Tuning a nanobody against an HPt domain-containing protein

The nanobody covers a patch where two helical stretches and their adjoining loops meet on an HPt domain-containing protein from Candidatus Phycosocius bacilliformis. This surface mixes aromatic, aliphatic and charged side chains with accessible backbone.

Target sequence: MMRLDITKPDLSTLKSTYLSSLAVDQDRITGLLSELTYGLAEPRTYKELHRIAHAQAGNAATFGFERLGDAARTINQRLNQAHELSAELEAEVIAWLGELQQICRSYR

Starting nanobody: QVQLVESGGGSVQAGGSLRLSCAASGQTSSIYAYGWFRQAPGKEREGVAALDLDEGSTYYADSVKGRFTVSLDNAKNTVYLQMNSLKPEDTALYYCAAVPRRNRGGSLRRAAGYWGQGTQVTVSA

Modelled complex:
Amino acid sequence: MMRLDITKPDLSTLKSTYLSSLAVDQDRITGLLSELTYGLAEPRTYKELHRIAHAQAGNAATFGFERLGDAARTINQRLNQAHELSAELEAEVIAWLGELQQICRSYR
Amino acid sequence: QVQLVESGGGSVQAGGSLRLSCAASGQTSSIYAYGWFRQAPGKEREGVAALDLDEGSTYYADSVKGRFTVSLDNAKNTVYLQMNSLKPEDTALYYCAAVPRRNRGGSLRRAAGYWGQGTQVTVSA
Repeated sequence: MMRLDITKPDLSTLKSTYLSSLAVDQDRITGLLSELTYGLAEPRTYKELHRIAHAQAGNAATFGFERLGDAARTINQRLNQAHELSAELEAEVIAWLGELQQICRSYR
Repeated sequence: QVQLVESGGGSVQAGGSLRLSCAASGQTSSIYAYGWFRQAPGKEREGVAALDLDEGSTYYADSVKGRFTVSLDNAKNTVYLQMNSLKPEDTALYYCAAVPRRNRGGSLRRAAGYWGQGTQVTVSA
């Protein structure tokens, strides 16, 4: 059986890698948050939200941010199934984006 | 209860200006945010501008940035939307919305507890 992972980075290295990748999206996360919060979302808002949710669903848990990754997976699955956000999902997305933004600000 | 009454709509040629008013009455102290929305025939309602009273911040749709300004006159409990450099694409029914603090946490569009009846803006080429 082929080994899937010969060398694993420690938790500190995983966290640092995730934070660096998240910082690339920092401005976009801030923009998405305000567009959704203040009712200014456009079709491109949802496309970009979907891209970020998809990336985070694949990455956040791997890098030690399991709860954020679980939220991203739920959001990504619901976006695949629906064109619009329900009121409940919208509130969850706003909270999730707020947490991502806070992480970006805390570990710059 | 809060009541919102919009006024100031009308017809104007492209390049012109209009100022919309949203007079708020009732228990307005419970409101933390106001928003302006618009709906053109055959289109979905879209957000135009927002004012967050707790943060003291304003937000605008990309299509109106630099042309529209939202503000509040606290003494009159009246929210204004100053619309400059108007384009035919700005033609729509414009609505004022207010969000009570108990609804904080969702988007302004969905969390708004109070809506006005709308005022028509028509911009001719």

All structures and binding effects here are computed predictions, not measurements. Numbering is sequential along each chain. Each mutant is made from and compared with the reference, the best design so far.

Problem 1. Binder Asp52 packs against and hydrogen-bonds to target Tyr38, while binder Arg109 bonds to the backbone of target Gly39. What follows from changing aspartate 52 to leucine and arginine 109 to asparagine?

Solution. Predicted binding is much weaker, and no reliable pose emerges. Leucine cannot make the side-chain hydrogen bond and asparagine has less reach, so either change could be responsible.

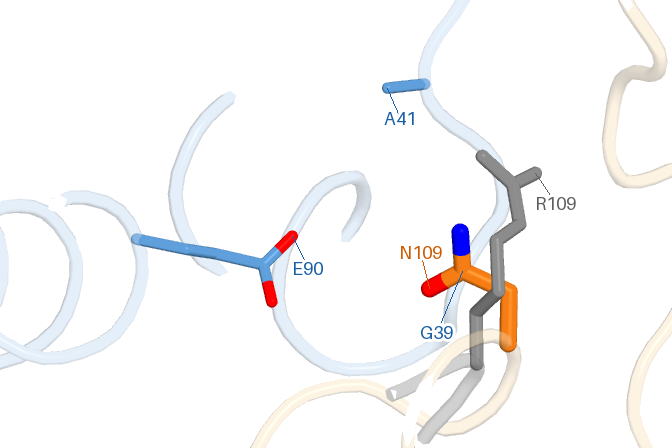
Arginine 109 to asparagine, with the old side chain gray, the new one orange, and target Gly39, Ala41 and Glu90 blue. The close-ups each come from a single predicted structure, whose polar contacts are dashed; some don't hold up in repeat predictions, and the text doesn't count them.

Problem 2. In the binder's CDR3 loop, Gly106 grazes target Thr37 and Ile94, and Ser107 hydrogen-bonds to target Glu90. How do glycine 106 to leucine and serine 107 to threonine fare?

Solution. The pair is predicted to be very damaging, leaving no dependable placement. The loop may not accommodate the added bulk in this design.

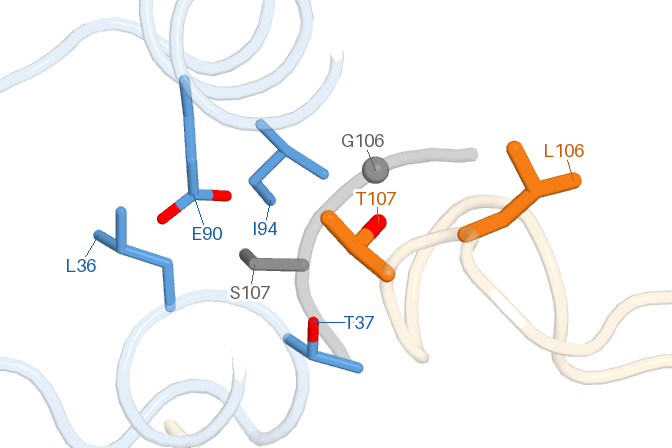
Glycine 106 to leucine and serine 107 to threonine, near target Thr37, Glu90 and Ile94.

Problem 3. Neither Pro100 nor Ala112 of CDR3 steadily touches the target. What comes of proline 100 to serine with alanine 112 to tyrosine?

Solution. This mutant is expected to be a stronger binder and becomes the reference. Ser100 makes no steady contact, but Tyr112 hydrogen-bonds to the backbone of target Tyr38, plausibly adding an anchor. In the binder's framework, Ser63 gains a hydrogen bond to target Glu42, although Glu46 now brings a like charge near it.

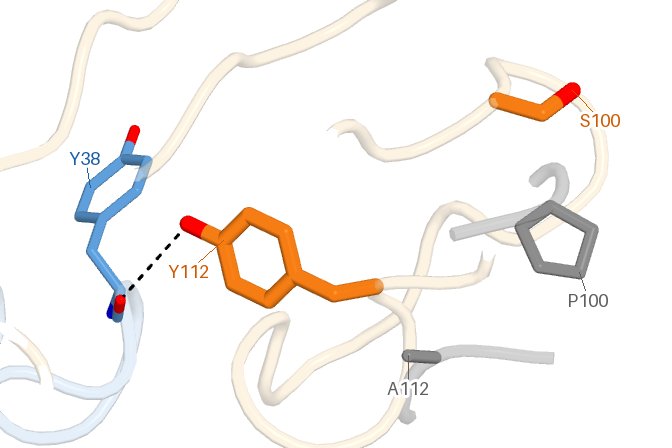
Proline 100 to serine and alanine 112 to tyrosine, with target Tyr38.

Problem 4. Binder Tyr59 rests on target Ser34 and Tyr38. Binder Leu108 also touches that tyrosine and shares a backbone hydrogen bond with target Thr37. What about tyrosine 59 to lysine and leucine 108 to isoleucine?

Solution. The predicted effect is negative. Lys59 lies against target Tyr38 and Leu40, Ile108 trades its contacts for target Glu90, and binder Ser63 loses its bond. Fewer hydrogen bonds and the missing ring may both matter.

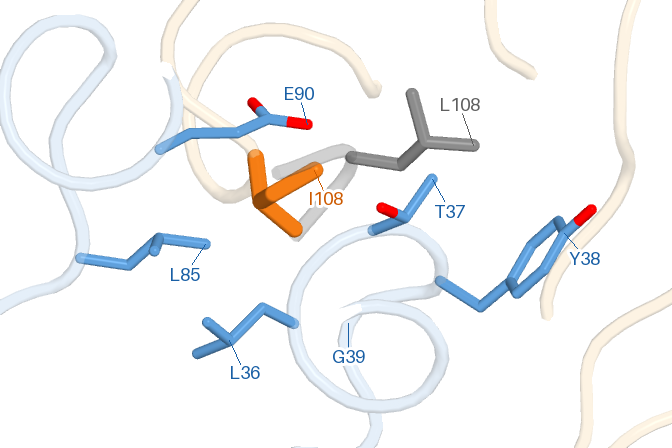
Leucine 108 to isoleucine near target Thr37, Tyr38 and Glu90, with the old binder overlaid on the new pose.

Problem 5. Binder Tyr59 and Tyr112 both engage target Tyr38, through packing and a bond to its backbone respectively. What happens with tyrosine 59 to valine and tyrosine 112 to histidine?

Solution. A much weaker binder is expected, with no trustworthy pose. The shorter replacements may fail to reach their partners.

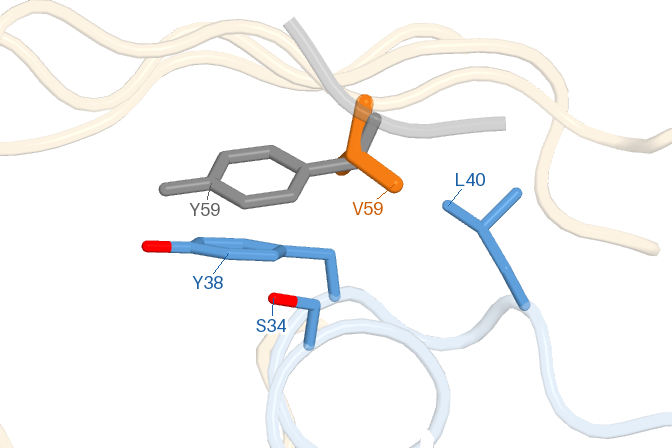
Tyrosine 59 to valine, beside target Ser34, Tyr38 and Leu40.

Problem 6. Binder Asp52 bonds to target Tyr38. Binder Arg110 forms a salt bridge with target Glu90, touches Ala87 and bonds to the Leu85 backbone. How do aspartate 52 to tryptophan and arginine 110 to threonine compare?

Solution. The predicted effect is strongly negative, and the placement becomes uncertain. Tryptophan may crowd the target tyrosine, while threonine cannot supply the salt bridge.

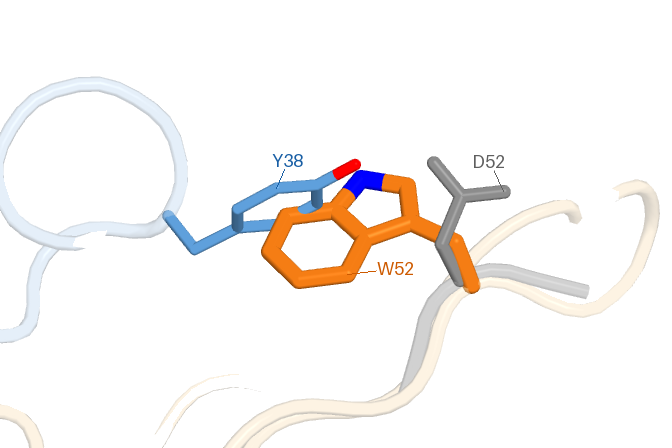
Aspartate 52 to tryptophan beside target Tyr38, overlaid on the earlier pose.

Problem 7. Binder Tyr59 and Tyr112 still contact target Tyr38. What results from tyrosine 59 to arginine and tyrosine 112 to valine?

Solution. Predicted binding is far weaker, without a credible pose. Valine has no hydroxyl, and flexible arginine may substitute poorly for a rigid ring.

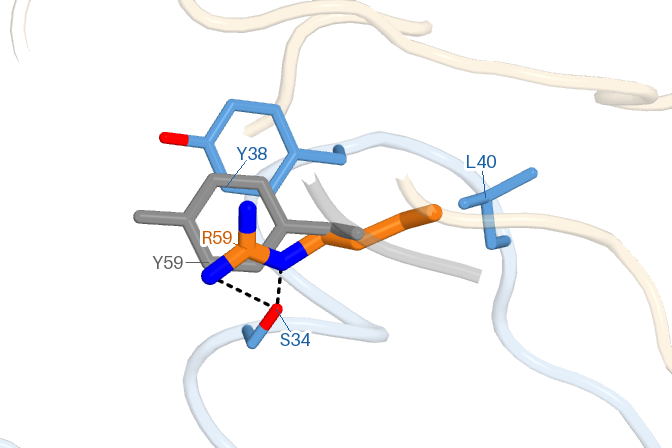
Tyrosine 59 to arginine, with target Ser34, Tyr38 and Leu40.

Problem 8. Binder Arg109 now touches target Gly39, bonds to the Leu85 backbone and pairs with Glu90; binder Tyr112 holds the backbone of target Tyr38. What do arginine 109 to valine and tyrosine 112 to arginine do?

Solution. They are predicted to be severely damaging, and no convincing complex forms. A positive charge at 112 apparently cannot make up for the side chains removed.

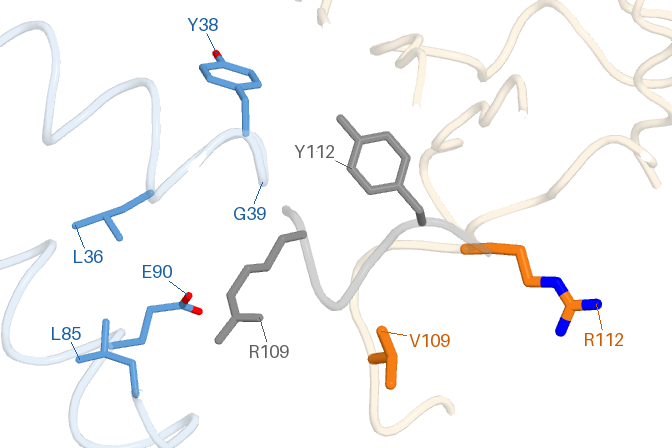
Arginine 109 to valine and tyrosine 112 to arginine, overlaid on the earlier pose near target Tyr38, Leu85 and Glu90.

Problem 9. Binder Asp52 and Tyr112 each hydrogen-bond to target Tyr38. How do aspartate 52 to glutamate and tyrosine 112 to phenylalanine fare?

Solution. The mutant is expected to be a far weaker binder, with an unresolved pose. One change adds a methylene and the other removes a hydroxyl, suggesting that at least one of these bonds is important.

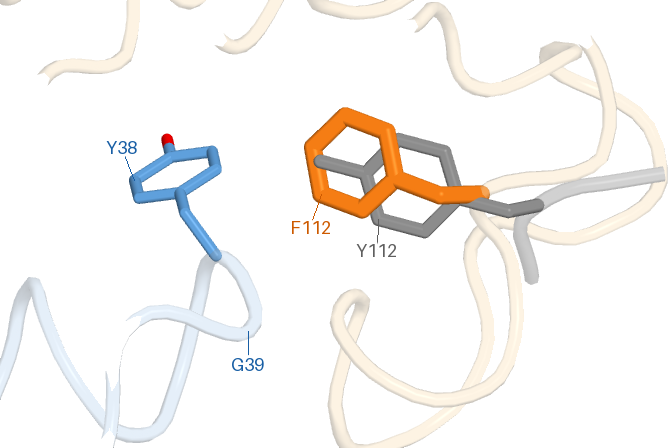
Tyrosine 112 to phenylalanine, near target Tyr38 and Gly39.

Problem 10. Ala33, in the binder's CDR1, has no lasting target contact. What is the effect of alanine 33 to valine?

Solution. The change is predicted to be advantageous and joins the reference. Val33 reaches target Tyr38, probably filling space beside the ring with nonpolar surface. Binder Asp62 also gains a salt bridge to target Arg28.

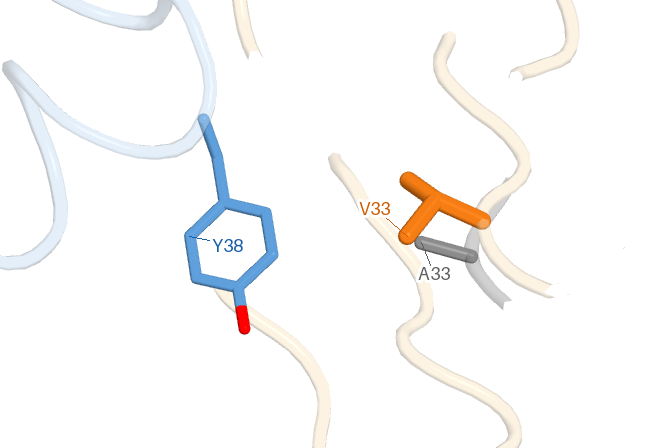
Alanine 33 to valine, beside target Tyr38.

Problem 11. Binder Gly106 now lacks steady contacts, while Ser107 bonds to target Glu90. What do glycine 106 to leucine and serine 107 to threonine do in this reference?

Solution. Predicted binding is stronger, and both are kept. Leu106 lies against target Ala87 and Glu88; Thr107 retains the hydrogen bond and nestles against target Glu90, Ala91 and Ile94. Threonine seems to suit this spot by adding a methyl while keeping a hydroxyl. The contrast with Problem 2 suggests that the intervening changes alter how the loop sits.

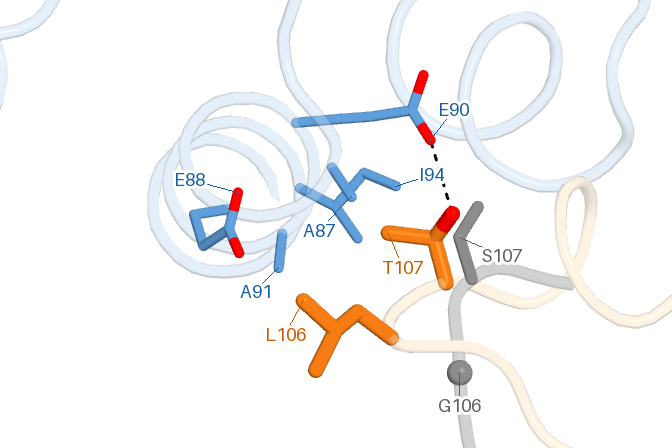
Glycine 106 to leucine and serine 107 to threonine, with target Ala87, Glu88, Glu90, Ala91 and Ile94.

Problem 12. Binder Ser100 has no stable contact, and Leu108 leans on target Thr37 and Tyr38. What about serine 100 to glycine and leucine 108 to proline?

Solution. A weaker binder is expected. Pro108 touches target Leu36 through Gly39 and Glu90, and binder Arg109 bonds to the backbone of target Leu85. However, Arg109 loses its backbone bond to target Thr37, Thr107 its bond to target Glu90, and Leu106 its contact with target Ala87. Altered backbone flexibility may distort the loop.

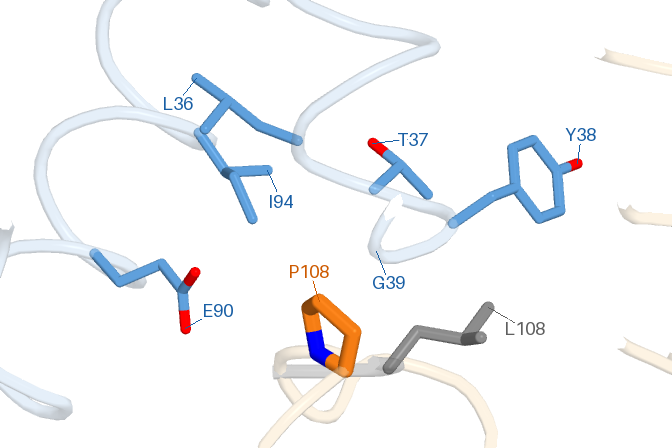
Leucine 108 to proline, near target Leu36 through Gly39 and Glu90.

Problem 13. Binder Tyr112 hydrogen-bonds to the backbone of target Tyr38. What does tyrosine 112 to alanine do alone?

Solution. The predicted effect is strongly negative. Ala112 makes no steady contact, and binder Ser63 loses its bonds to target Glu42, though CDR3 gains contacts with target Thr37 and Glu90. This isolates the tyrosine's value and supports its proposed anchoring role.

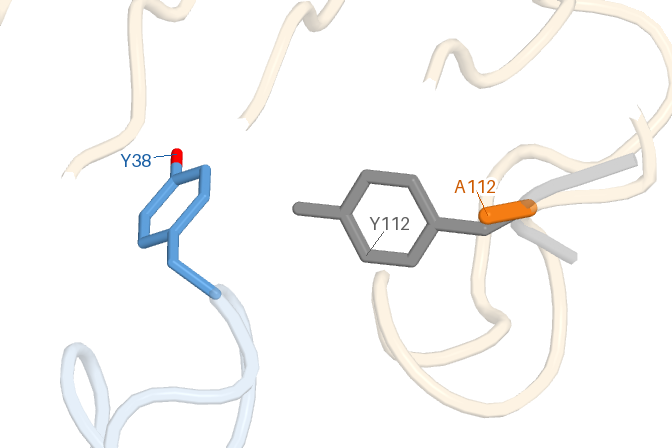
Tyrosine 112 to alanine, beside target Tyr38.

Problem 14. Binder Ala50 and Tyr59 both press against target Tyr38. What follows from alanine 50 to glycine and tyrosine 59 to methionine?

Solution. Predicted binding is much weaker, with no reliable placement. Removing a methyl and a ring probably loosens the pocket around the target tyrosine.

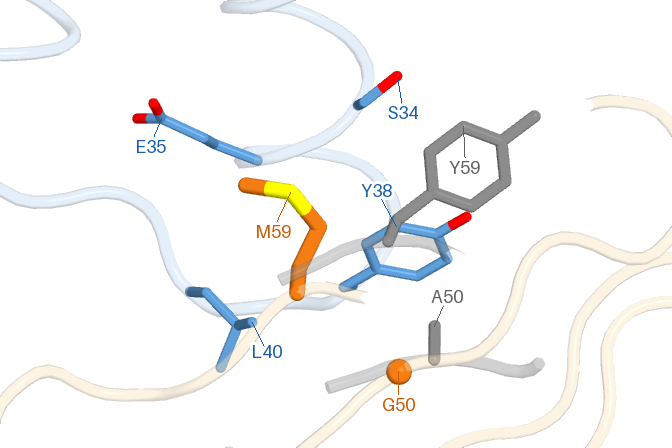
Alanine 50 to glycine and tyrosine 59 to methionine, near target Ser34, Tyr38 and Leu40.

Problem 15. Binder Arg109 and Arg110 both form salt bridges with target Glu90. How do arginine 109 to tyrosine and arginine 110 to glycine fare?

Solution. They are predicted to be highly damaging. The pose shifts, with Tyr109 against target Thr37 and Ile94 and Gly110 only brushing Thr37. Losing both positive charges likely frees the loop from the glutamate.

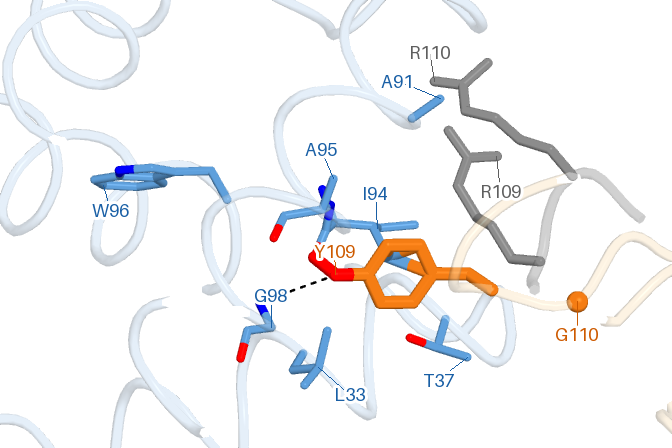
Arginine 109 to tyrosine and arginine 110 to glycine near target Thr37 and Ile94, with the old binder overlaid on the new pose.

Problem 16. Binder Thr58 has no persistent contact, whereas Tyr112 bonds to the backbone of target Tyr38. What comes of threonine 58 to glutamate with tyrosine 112 to alanine?

Solution. A much weaker binder is expected. Neither new residue steadily meets the target, and binder Ser63 again loses its bonds. Given Problem 13, the missing tyrosine could explain this alone.

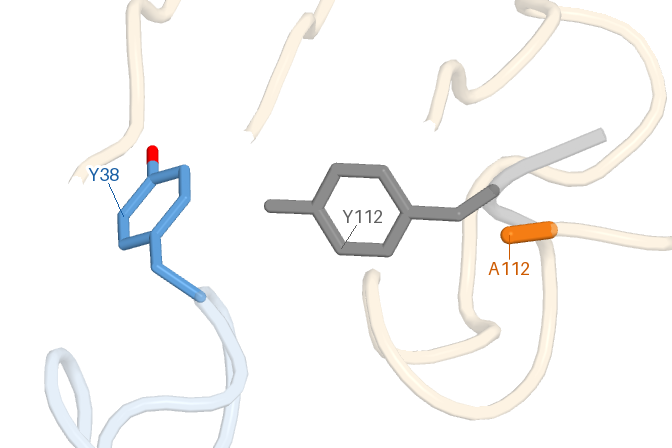
Tyrosine 112 to alanine, with target Tyr38.

Problem 17. Binder Arg109 shares a backbone bond with target Thr37, lies along Tyr38 and Gly39, and pairs with Glu90. What does arginine 109 to tryptophan do?

Solution. Predicted binding is far weaker. Trp109 merely skims target Gly39, suggesting that a bulky neutral ring cannot replace arginine's flexible reach and charge.

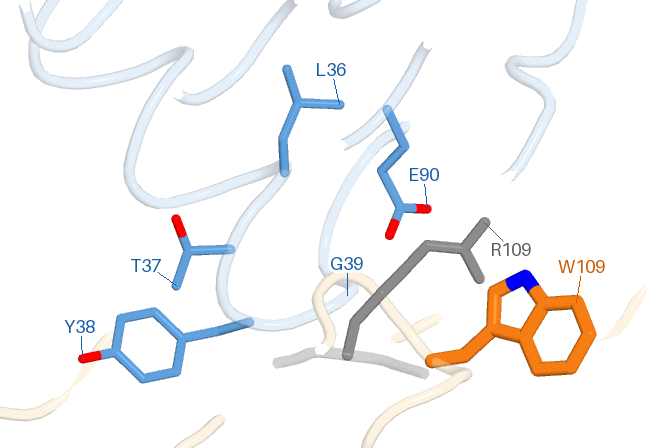
Arginine 109 to tryptophan, near target Thr37, Tyr38, Gly39 and Glu90.

The best design is the mutant from Problem 11, expected to be a much stronger binder than the start, with a confidently modelled interface. It carries alanine 33 to valine, proline 100 to serine, glycine 106 to leucine, serine 107 to threonine and alanine 112 to tyrosine.

Final sequence: QVQLVESGGGSVQAGGSLRLSCAASGQTSSIYVYGWFRQAPGKEREGVAALDLDEGSTYYADSVKGRFTVSLDNAKNTVYLQMNSLKPEDTALYYCAAVSRRNRGLTLRRAYGYWGQGTQVTVSA

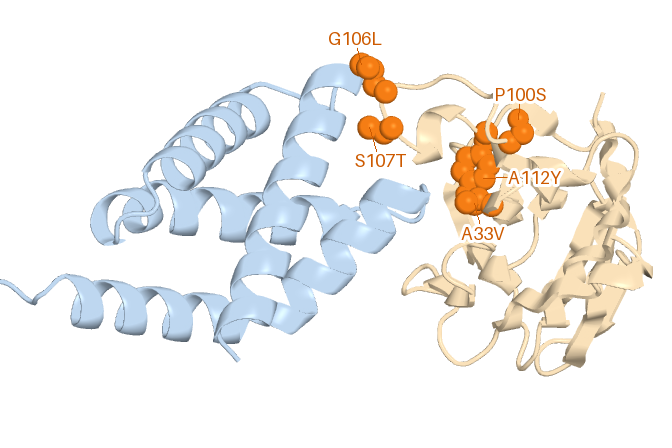
The final complex, with the target pale blue, the binder pale orange and the changed side chains as orange spheres.

The predictions favor a binder that grips target Tyr38 and Glu90. Around the tyrosine, they favor compact nonpolar binder residues (Val33 and Ala50), packing from Tyr59 and Leu108, and hydrogen bonds from Asp52 and Tyr112. Around the glutamate, they favor binder arginines at 109 and 110, a hydroxyl-bearing threonine at 107, and leucine at 106 against the same helix.

Single changes support Val33, Arg109 and Tyr112 directly; the other preferences rest on pairs. The predictions argue against trimming the tyrosine pocket, removing the arginines or replacing Leu108 with isoleucine or proline. Added bulk at 106 and 107 is favored only with the earlier retained changes in place.